# Fitting a nanobody to an uncharged patch on an IPT/TIG domain

How do you grip a surface that offers no charged side chains? The site on this target, an IPT/TIG domain-containing protein from Streptomyces, consisted of strands and loops rich in small, nonpolar and neutral polar residues. Every structure and outcome below was computed rather than measured, so experiments might disagree.

Target sequence: MPMSPNRGPTAGGTLVTITGAYLAGTREVLFGSRPATHITQVSPTQVTAVSPAGNGVAGVTLITAAGVSNAAPFY

Starting nanobody (VHH): QVQLVESGGGLVQAGGSLRLSCAASGLTLSDYNTAWFRRAPGKEREFVAAIGSIGGFTYYADSVKGRFTISRDHAKNTVSLQMNSLRPEDTAVYYCAARNTDYFLPTTLPEAYDYWGQGTRVTVSA

Co-folded model of the target and the binder:
Amino acid sequence: MPMSPNRGPTAGGTLVTITGAYLAGTREVLFGSRPATHITQVSPTQVTAVSPAGNGVAGVTLITAAGVSNAAPFY
Amino acid sequence: QVQLVESGGGLVQAGGSLRLSCAASGLTLSDYNTAWFRRAPGKEREFVAAIGSIGGFTYYADSVKGRFTISRDHAKNTVSLQMNSLRPEDTAVYYCAARNTDYFLPTTLPEAYDYWGQGTRVTVSA
């Protein structure tokens, strides 16, 4: 699973661990169009971020120095 | 053995349309992130469009948004690129690429893709 957890409350505030490769220089983590907060570059393969408030299923993407990532669903 | 084969390239006048197809053997494209890249003469490969395996999320380079549409056909195990309103600057060899969806990876980074086709040439005349 590329993201843990992959769901959270509508009020936001869930710390999400994002796993991948080539993630260095991550500037933003977007839940749909809404930016996450507290983005931490743990390593080139792992980023953490805090989910924003929202509802429904959002596609999570990362804006990295190497480009925009694929999306994964957050419920 | 994994193989990706592009087709549908050719010569077309500016303003015209082409539909490219990427057929796969040895893997099921619905389980992979699939992308189109292109390389114009004397230039580096550039990202064109991608389609994700789960959820079907699509991604487009700014230069092609609104003109190109990527889609997947699960029954045929193909990914297609519908190219409308073609311009001379769209002239390039177009490559299909695929990669596993287990992790987050930049969609625009060619090094993130494991499998590549040989390319299909598209020429757009003025």

Numbering is sequential along each chain and follows no antibody scheme. A script chose the mutations, all in the binder, and applied them to the best design so far, the incumbent.

## 1. D102E and L109Y

The starting nanobody could not be placed reliably on the target, so its CDR3 residues Asp102 and Leu109 had no known partners. With D102E and L109Y, engagement was predicted to be impaired. The variant, with its longer acid and added aromatic ring, had no dependable pose either, leaving the loss unexplained.

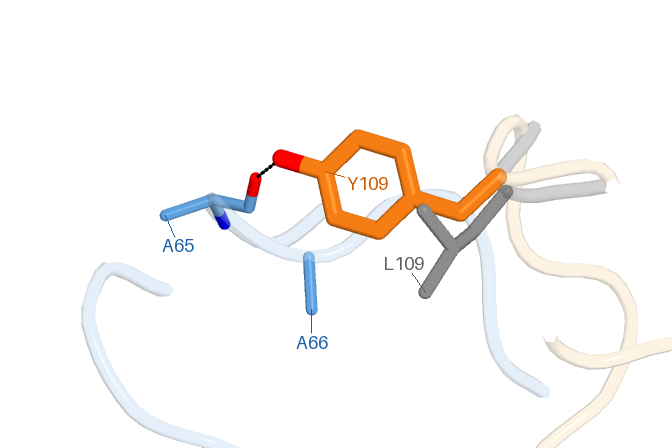
L109Y near target Ala65 and Ala66, with the old binder overlaid on the new pose, the old side chain gray, the new one orange and target residues blue. The close-ups each come from a single predicted structure, whose polar contacts are dashed; the text counts only contacts that most of the models share.

## 2. F57I, R99K and F104N

This variant replaced two binder aromatics, Phe57 in CDR2 and Phe104 in CDR3, and exchanged Arg99 in CDR3 for lysine. On this prediction, the trio would make binding weaker. No trustworthy contacts emerged to single out a cause.

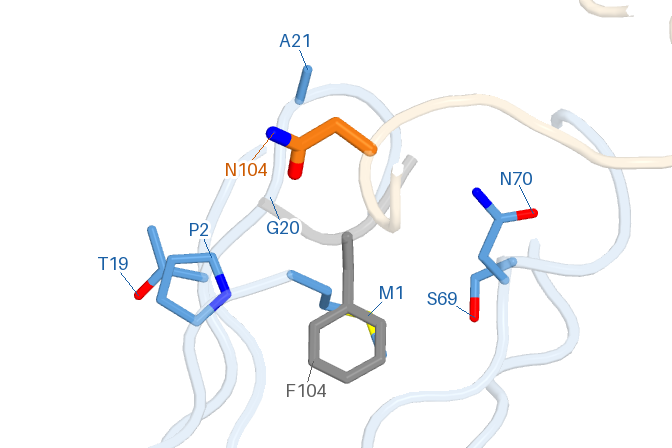
F104N among target residues including Pro2, Thr19, Ala21 and Asn70.

## 3. F57T, Y59F and F104L

Here the same phenylalanines became smaller residues, and binder Tyr59 in CDR2 lost its hydroxyl. Assessed against the target, the variant showed a predicted loss in affinity. Its placement was too uncertain to say why.

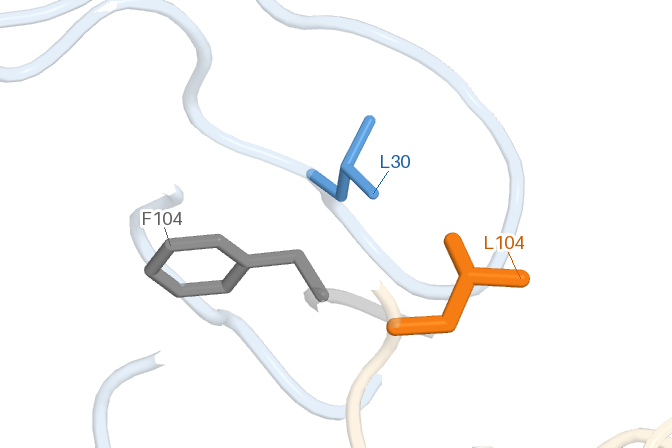
F104L near target Leu30, with the old binder overlaid on the new pose.

## 4. R99Q and F104I

R99Q removed a positive charge from CDR3, while F104I traded a flat ring for a branched chain. One would expect this variant to bind more weakly than the incumbent. Charge and shape changed together, and no credible pose separated their effects.

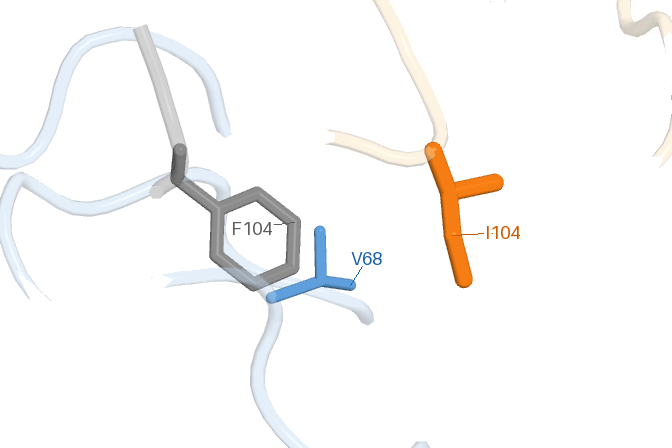
F104I near target Val68, with the old binder superimposed on the new pose.

## 5. D102K

This mutation reversed the charge of binder Asp102. If the binder took on D102K, its modelled engagement would likely be impaired. No reliable structure tied that result to any particular interaction.

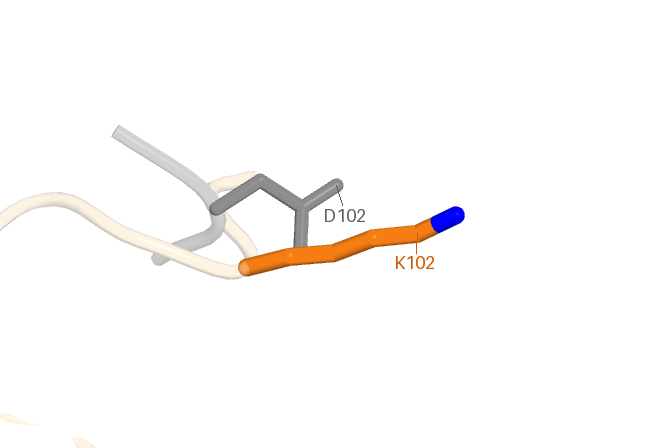
D102K, with the old binder overlaid on the new pose and no target residue close enough to draw.

## 6. R99L, F104I and P106L

Binder Arg99, Phe104 and Pro106, all in CDR3, became branched aliphatic residues. According to the prediction, the set would weaken binding. The complex remained undefined, so the reason did too.

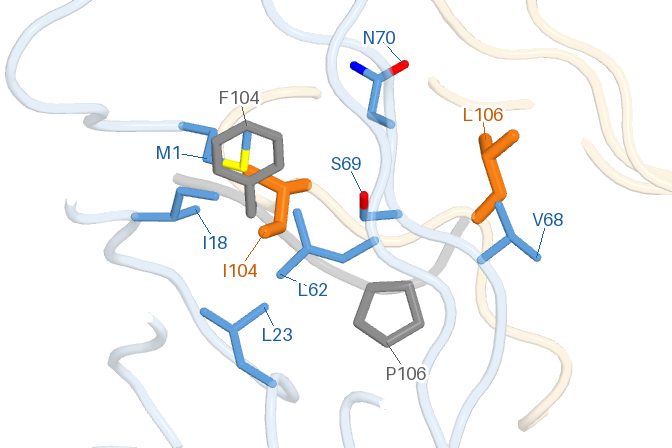
F104I and P106L among target residues including Ile18, Leu62, Val68 and Asn70.

## 7. P106L

This time binder Pro106 was changed alone. The computed result for P106L was a loss in affinity. Proline restricts the backbone, so leucine may have loosened CDR3, although there were no dependable contacts to support that inference.

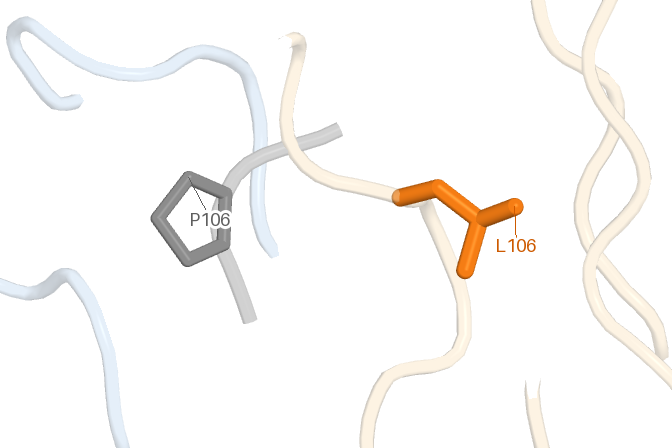
P106L, with the old binder superimposed on the new pose and no target residue within drawing distance.

## 8. F57Y and R99H

Binder Phe57 gained a hydroxyl, and Arg99 became a shorter, mostly neutral histidine. This variant was expected to hold the target less tightly than the incumbent. Its pose was unresolved, and neither mutation could be blamed individually.

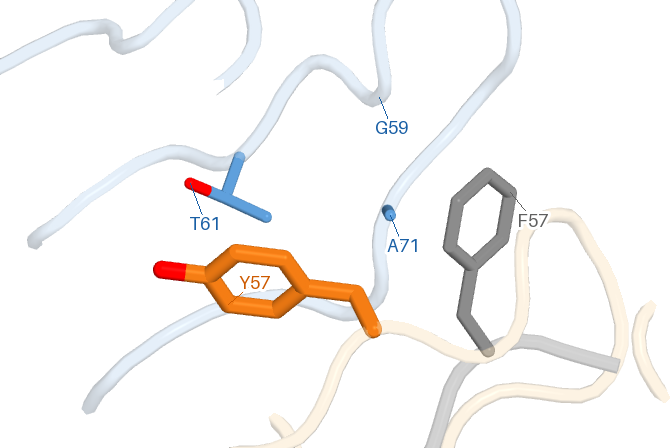
F57Y beside target Gly59, Thr61 and Ala71.

## 9. F57L, L105F and P106A

These mutations removed an aromatic ring from CDR2, added one to CDR3 and replaced the adjacent proline. With all three, engagement was predicted to be roughly preserved. The effects could have been small or offsetting, and the uncertain pose could not distinguish these. The starting design remained the incumbent.

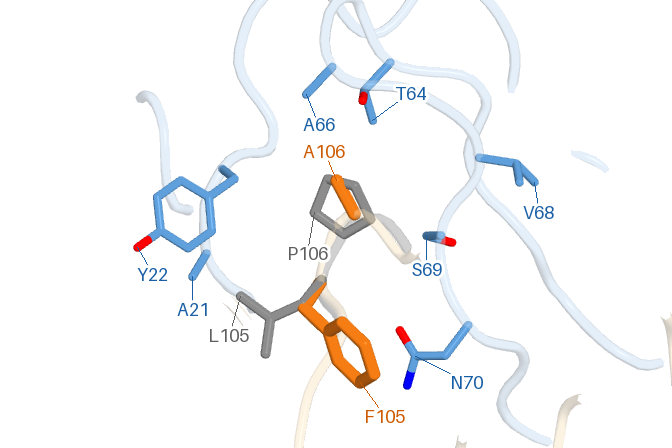
P106A and L105F near target residues including Ala21, Tyr22, Ala66 and Asn70.

## 10. F57I and P106T

Binder Phe57 and Pro106 both became beta-branched residues. On this prediction, the pair would make binding weaker. No convincing complex was available to explain it.

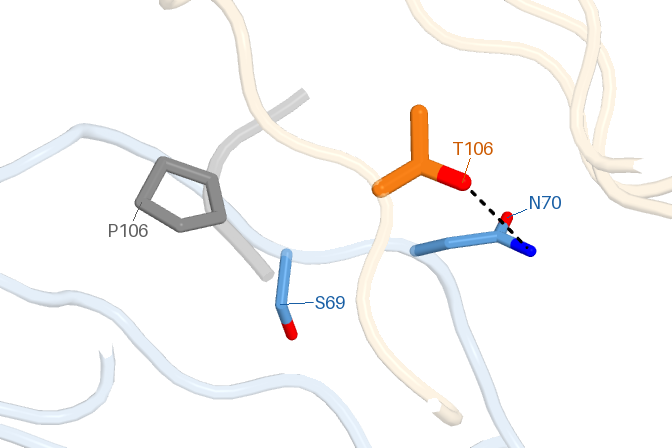
P106T near target Ser69 and Asn70, with the old binder overlaid on the new pose.

## 11. G55L and T107V

G55L added a side chain in CDR2, and T107V swapped a hydroxyl for a methyl in CDR3. Neither old residue had assignable contacts. Assessed against the target, the variant showed a predicted gain in affinity and became the incumbent.

A credible pose appeared. Binder Leu55 rested on target Pro73, while binder Val107 lay against target Ser69 and Asn70 and formed a backbone-to-backbone hydrogen bond with Val68. Added nonpolar surface plausibly helped seat both loops on this uncharged site, though the credit could not be divided between the mutations.

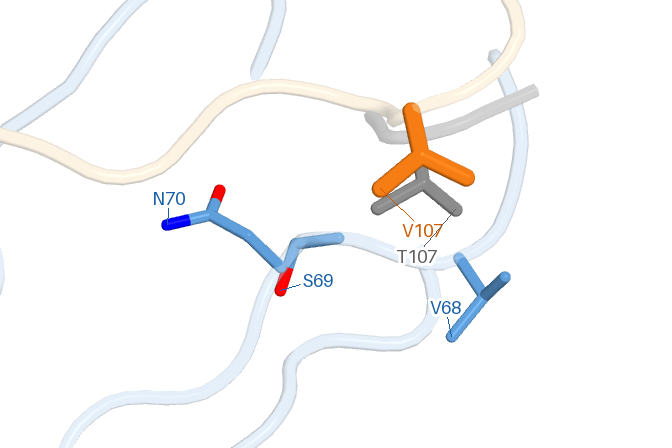
T107V beside target Val68, Ser69 and Asn70.

## 12. L55G and F104I

Binder Leu55 had touched target Pro73. Binder Phe104 had nestled among target Pro2, Ile18, Val60, Leu62, Asn70, Ala71 and Ala72, its backbone hydrogen-bonded to those of Thr19 and Ala21. One would expect the L55G and F104I variant to bind more weakly than the incumbent.

The pose became unreliable again. Isoleucine probably could not fill that largely hydrophobic pocket as the ring had, but the simultaneous loss of leucine confounded the comparison.

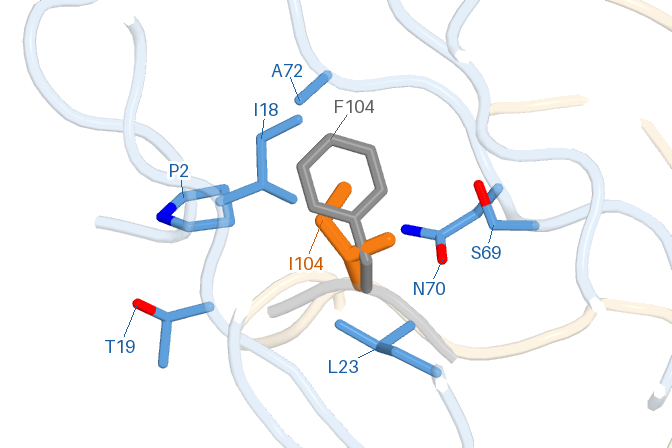
F104I among target residues including Pro2, Ile18, Asn70 and Ala72.

## 13. L105F

Binder Leu105 had leaned on target Ala21 and Tyr22 while hydrogen-bonding to Asn70 through its backbone. If the binder took on L105F, its predicted engagement would be enhanced, and the mutation was carried forward.

Phe105 kept the backbone bonds and packed against target Asn70 instead. Target Tyr22 picked up a hydrogen bond from the backbone of binder Glu111 and contact with binder Ala112. The benefit may therefore have come from both the ring covering Asn70 and the surrounding loop settling differently.

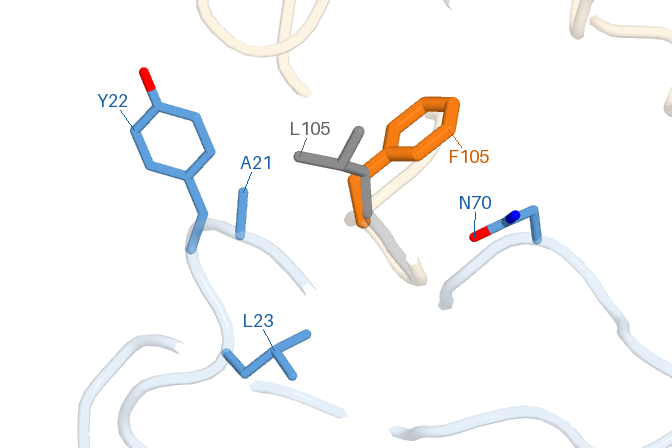
L105F beside target Ala21, Tyr22, Leu23 and Asn70.

## 14. L55H, Y103N and A112F

Binder Leu55 had covered target Ala71, Ala72 and Pro73. In CDR3, Tyr103 had touched target Thr19 and Gly20, and Ala112 had met target Tyr22. By this prediction, the three mutations would weaken binding.

Binder His55 reached target Val57, Pro73 and Tyr75, hydrogen-bonding to the last, and binder Phe112 and Phe57 also gained contacts. However, binder Asn103 lost target Thr19 while keeping its backbone bond to Asn70. Binder Tyr59 lost its hydrogen bond to target Ser69, and binder Phe104 and Pro106 lost touch with target Ala71 and Gly67, respectively. New peripheral contacts may have come at the expense of the central fit.

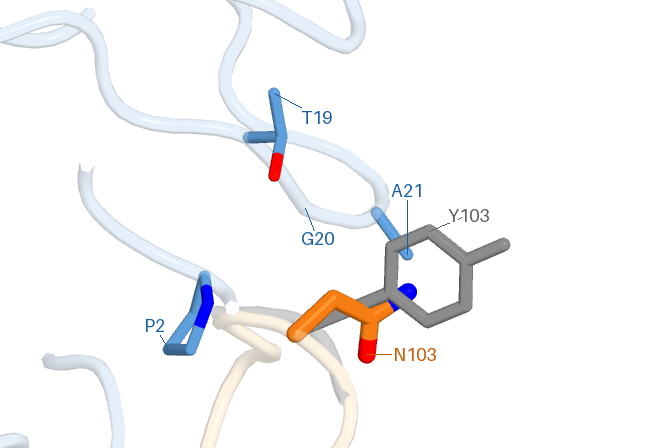
Y103N near target Pro2, Thr19, Gly20 and Ala21.

## 15. F57Y, T101S and T108N

Binder Phe57 had rested on target Ala71. In CDR3, Thr101 had grazed target Pro2, and Thr108 had hydrogen-bonded to the backbone of target Ala66. This variant was expected to bind more tightly than the incumbent, and it took over.

Binder Tyr57 spanned target Thr61 and Ala71, and binder Tyr59 shifted its packing from target Val68 to Ser69. Binder Ser101 and Asn108 reproduced their predecessors' contacts. Tyrosine's extra reach was a plausible contributor, but it was never tested alone, and it had also been part of the predicted loss in variant 8.

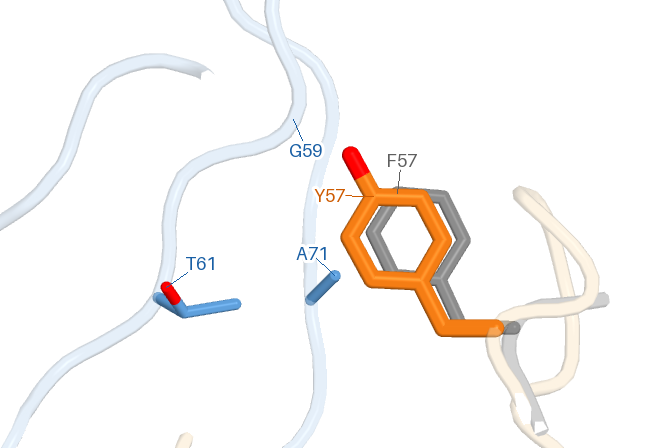
F57Y with target Gly59, Thr61 and Ala71.

## 16. F105R

Binder Phe105 had engaged target Asn70 through both packing and backbone hydrogen bonds. The computed result for F105R was a loss in affinity.

Arg105 kept the backbone bonds but lay against target Ala21 instead. Binder Arg99 gained a hydrogen bond to target Asn70, while binder Tyr103 lost target Thr19. Like leucine before it, arginine did not pack against Asn70, suggesting that a flat ring suited this position better than a flexible chain.

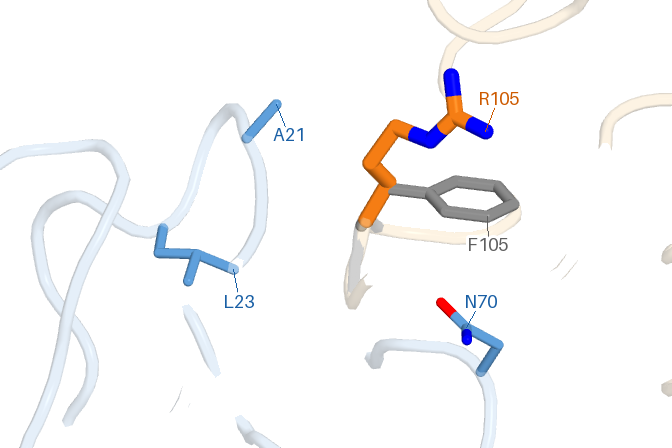
F105R beside target Ala21, Leu23 and Asn70.

## 17. N33R, F104L and F105E

Binder Asn33 in CDR1 and Phe105 had both pressed against target Asn70, while binder Phe104 occupied its pocket. One would expect the triple variant to bind less tightly than the incumbent.

Binder Arg33 only brushed Asn70, and binder Glu105 moved onto target Ala21. Binder Leu104 no longer reached target Pro2, Val60 or Leu62, and binder Val107 and Ala112 also lost packing. The backbone bonds at positions 104 and 105 survived, pointing to poorer side-chain fit, although no mutation was isolated.

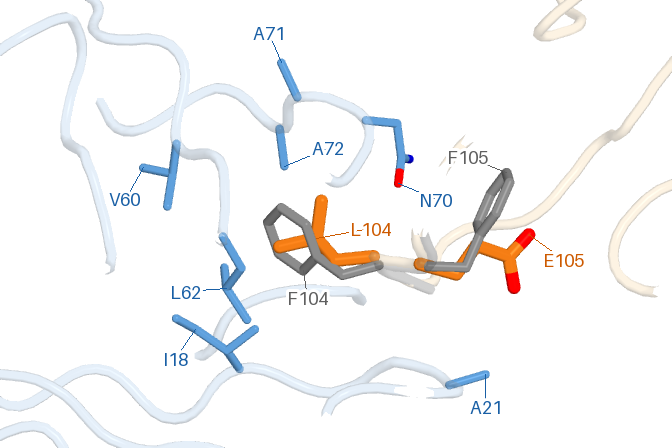
F104L and F105E among target residues including Ile18, Ala21, Val60, Leu62 and Asn70.

## 18. L55G and N108T

Binder Leu55 had covered target Ala71 and Pro73, and binder Asn108 had hydrogen-bonded to the backbone of target Ala66. With both returned to their starting identities, engagement was predicted to be impaired.

Gly55 made no lasting contact, and Thr108 merely skimmed Ala66. Binder Tyr57 lost target Thr61, and binder Tyr59 slid from target Ser69 back to Val68. Since threonine had managed the Ala66 bond earlier, the missing leucine seemed the likelier cause. A pose persisted here without Leu55, hinting that F104I had mattered in variant 12.

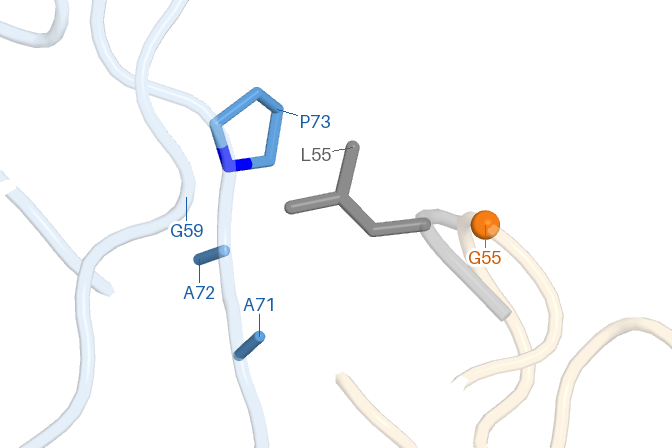
L55G near target Gly59, Ala71, Ala72 and Pro73.

## The resulting design and what the target wanted

The best design was variant 15, carrying G55L, F57Y, T101S, L105F, T107V and T108N. Its predicted binding was far better than that of the start, with moderate confidence in the modelled interface.

Final sequence: QVQLVESGGGLVQAGGSLRLSCAASGLTLSDYNTAWFRRAPGKEREFVAAIGSILGYTYYADSVKGRFTISRDHAKNTVSLQMNSLRPEDTAVYYCAARNSDYFFPVNLPEAYDYWGQGTRVTVSA

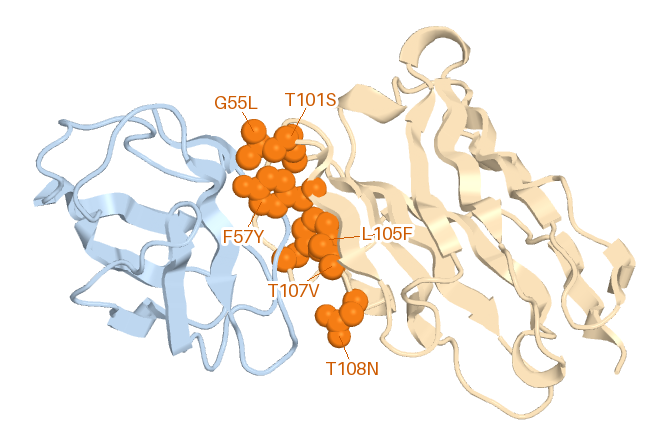
The whole final complex, with the target pale blue, the binder pale orange and side chains that differ from the start as orange spheres.

The predictions favored a CDR3 that hydrogen-bonded through its backbone to target Thr19, Ala21, Val68 and Asn70, surrounded by well-fitted, uncharged side chains. On the binder, that meant Phe104 in the hydrophobic pocket, flanked by aromatic Tyr103 and Phe105, then Pro106 and a compact, nonpolar Val107. Binder Asn108 supplied a hydrogen bond to target Ala66, binder Leu109 and Ala112 met target Tyr22, and binder Asn33 backed onto target Asn70.

In CDR2, they favored aliphatic Ile54 and Leu55 over target Pro73, with binder Tyr57 on target Thr61 and Ala71 and binder Tyr59 bonded to target Ser69. They disfavored arginine at binder position 105 and leucine at 106. On the weaker evidence of combined mutations, they also argued against losing the ring at 104, putting glycine or histidine at 55, or gaining edge contacts at the cost of central ones.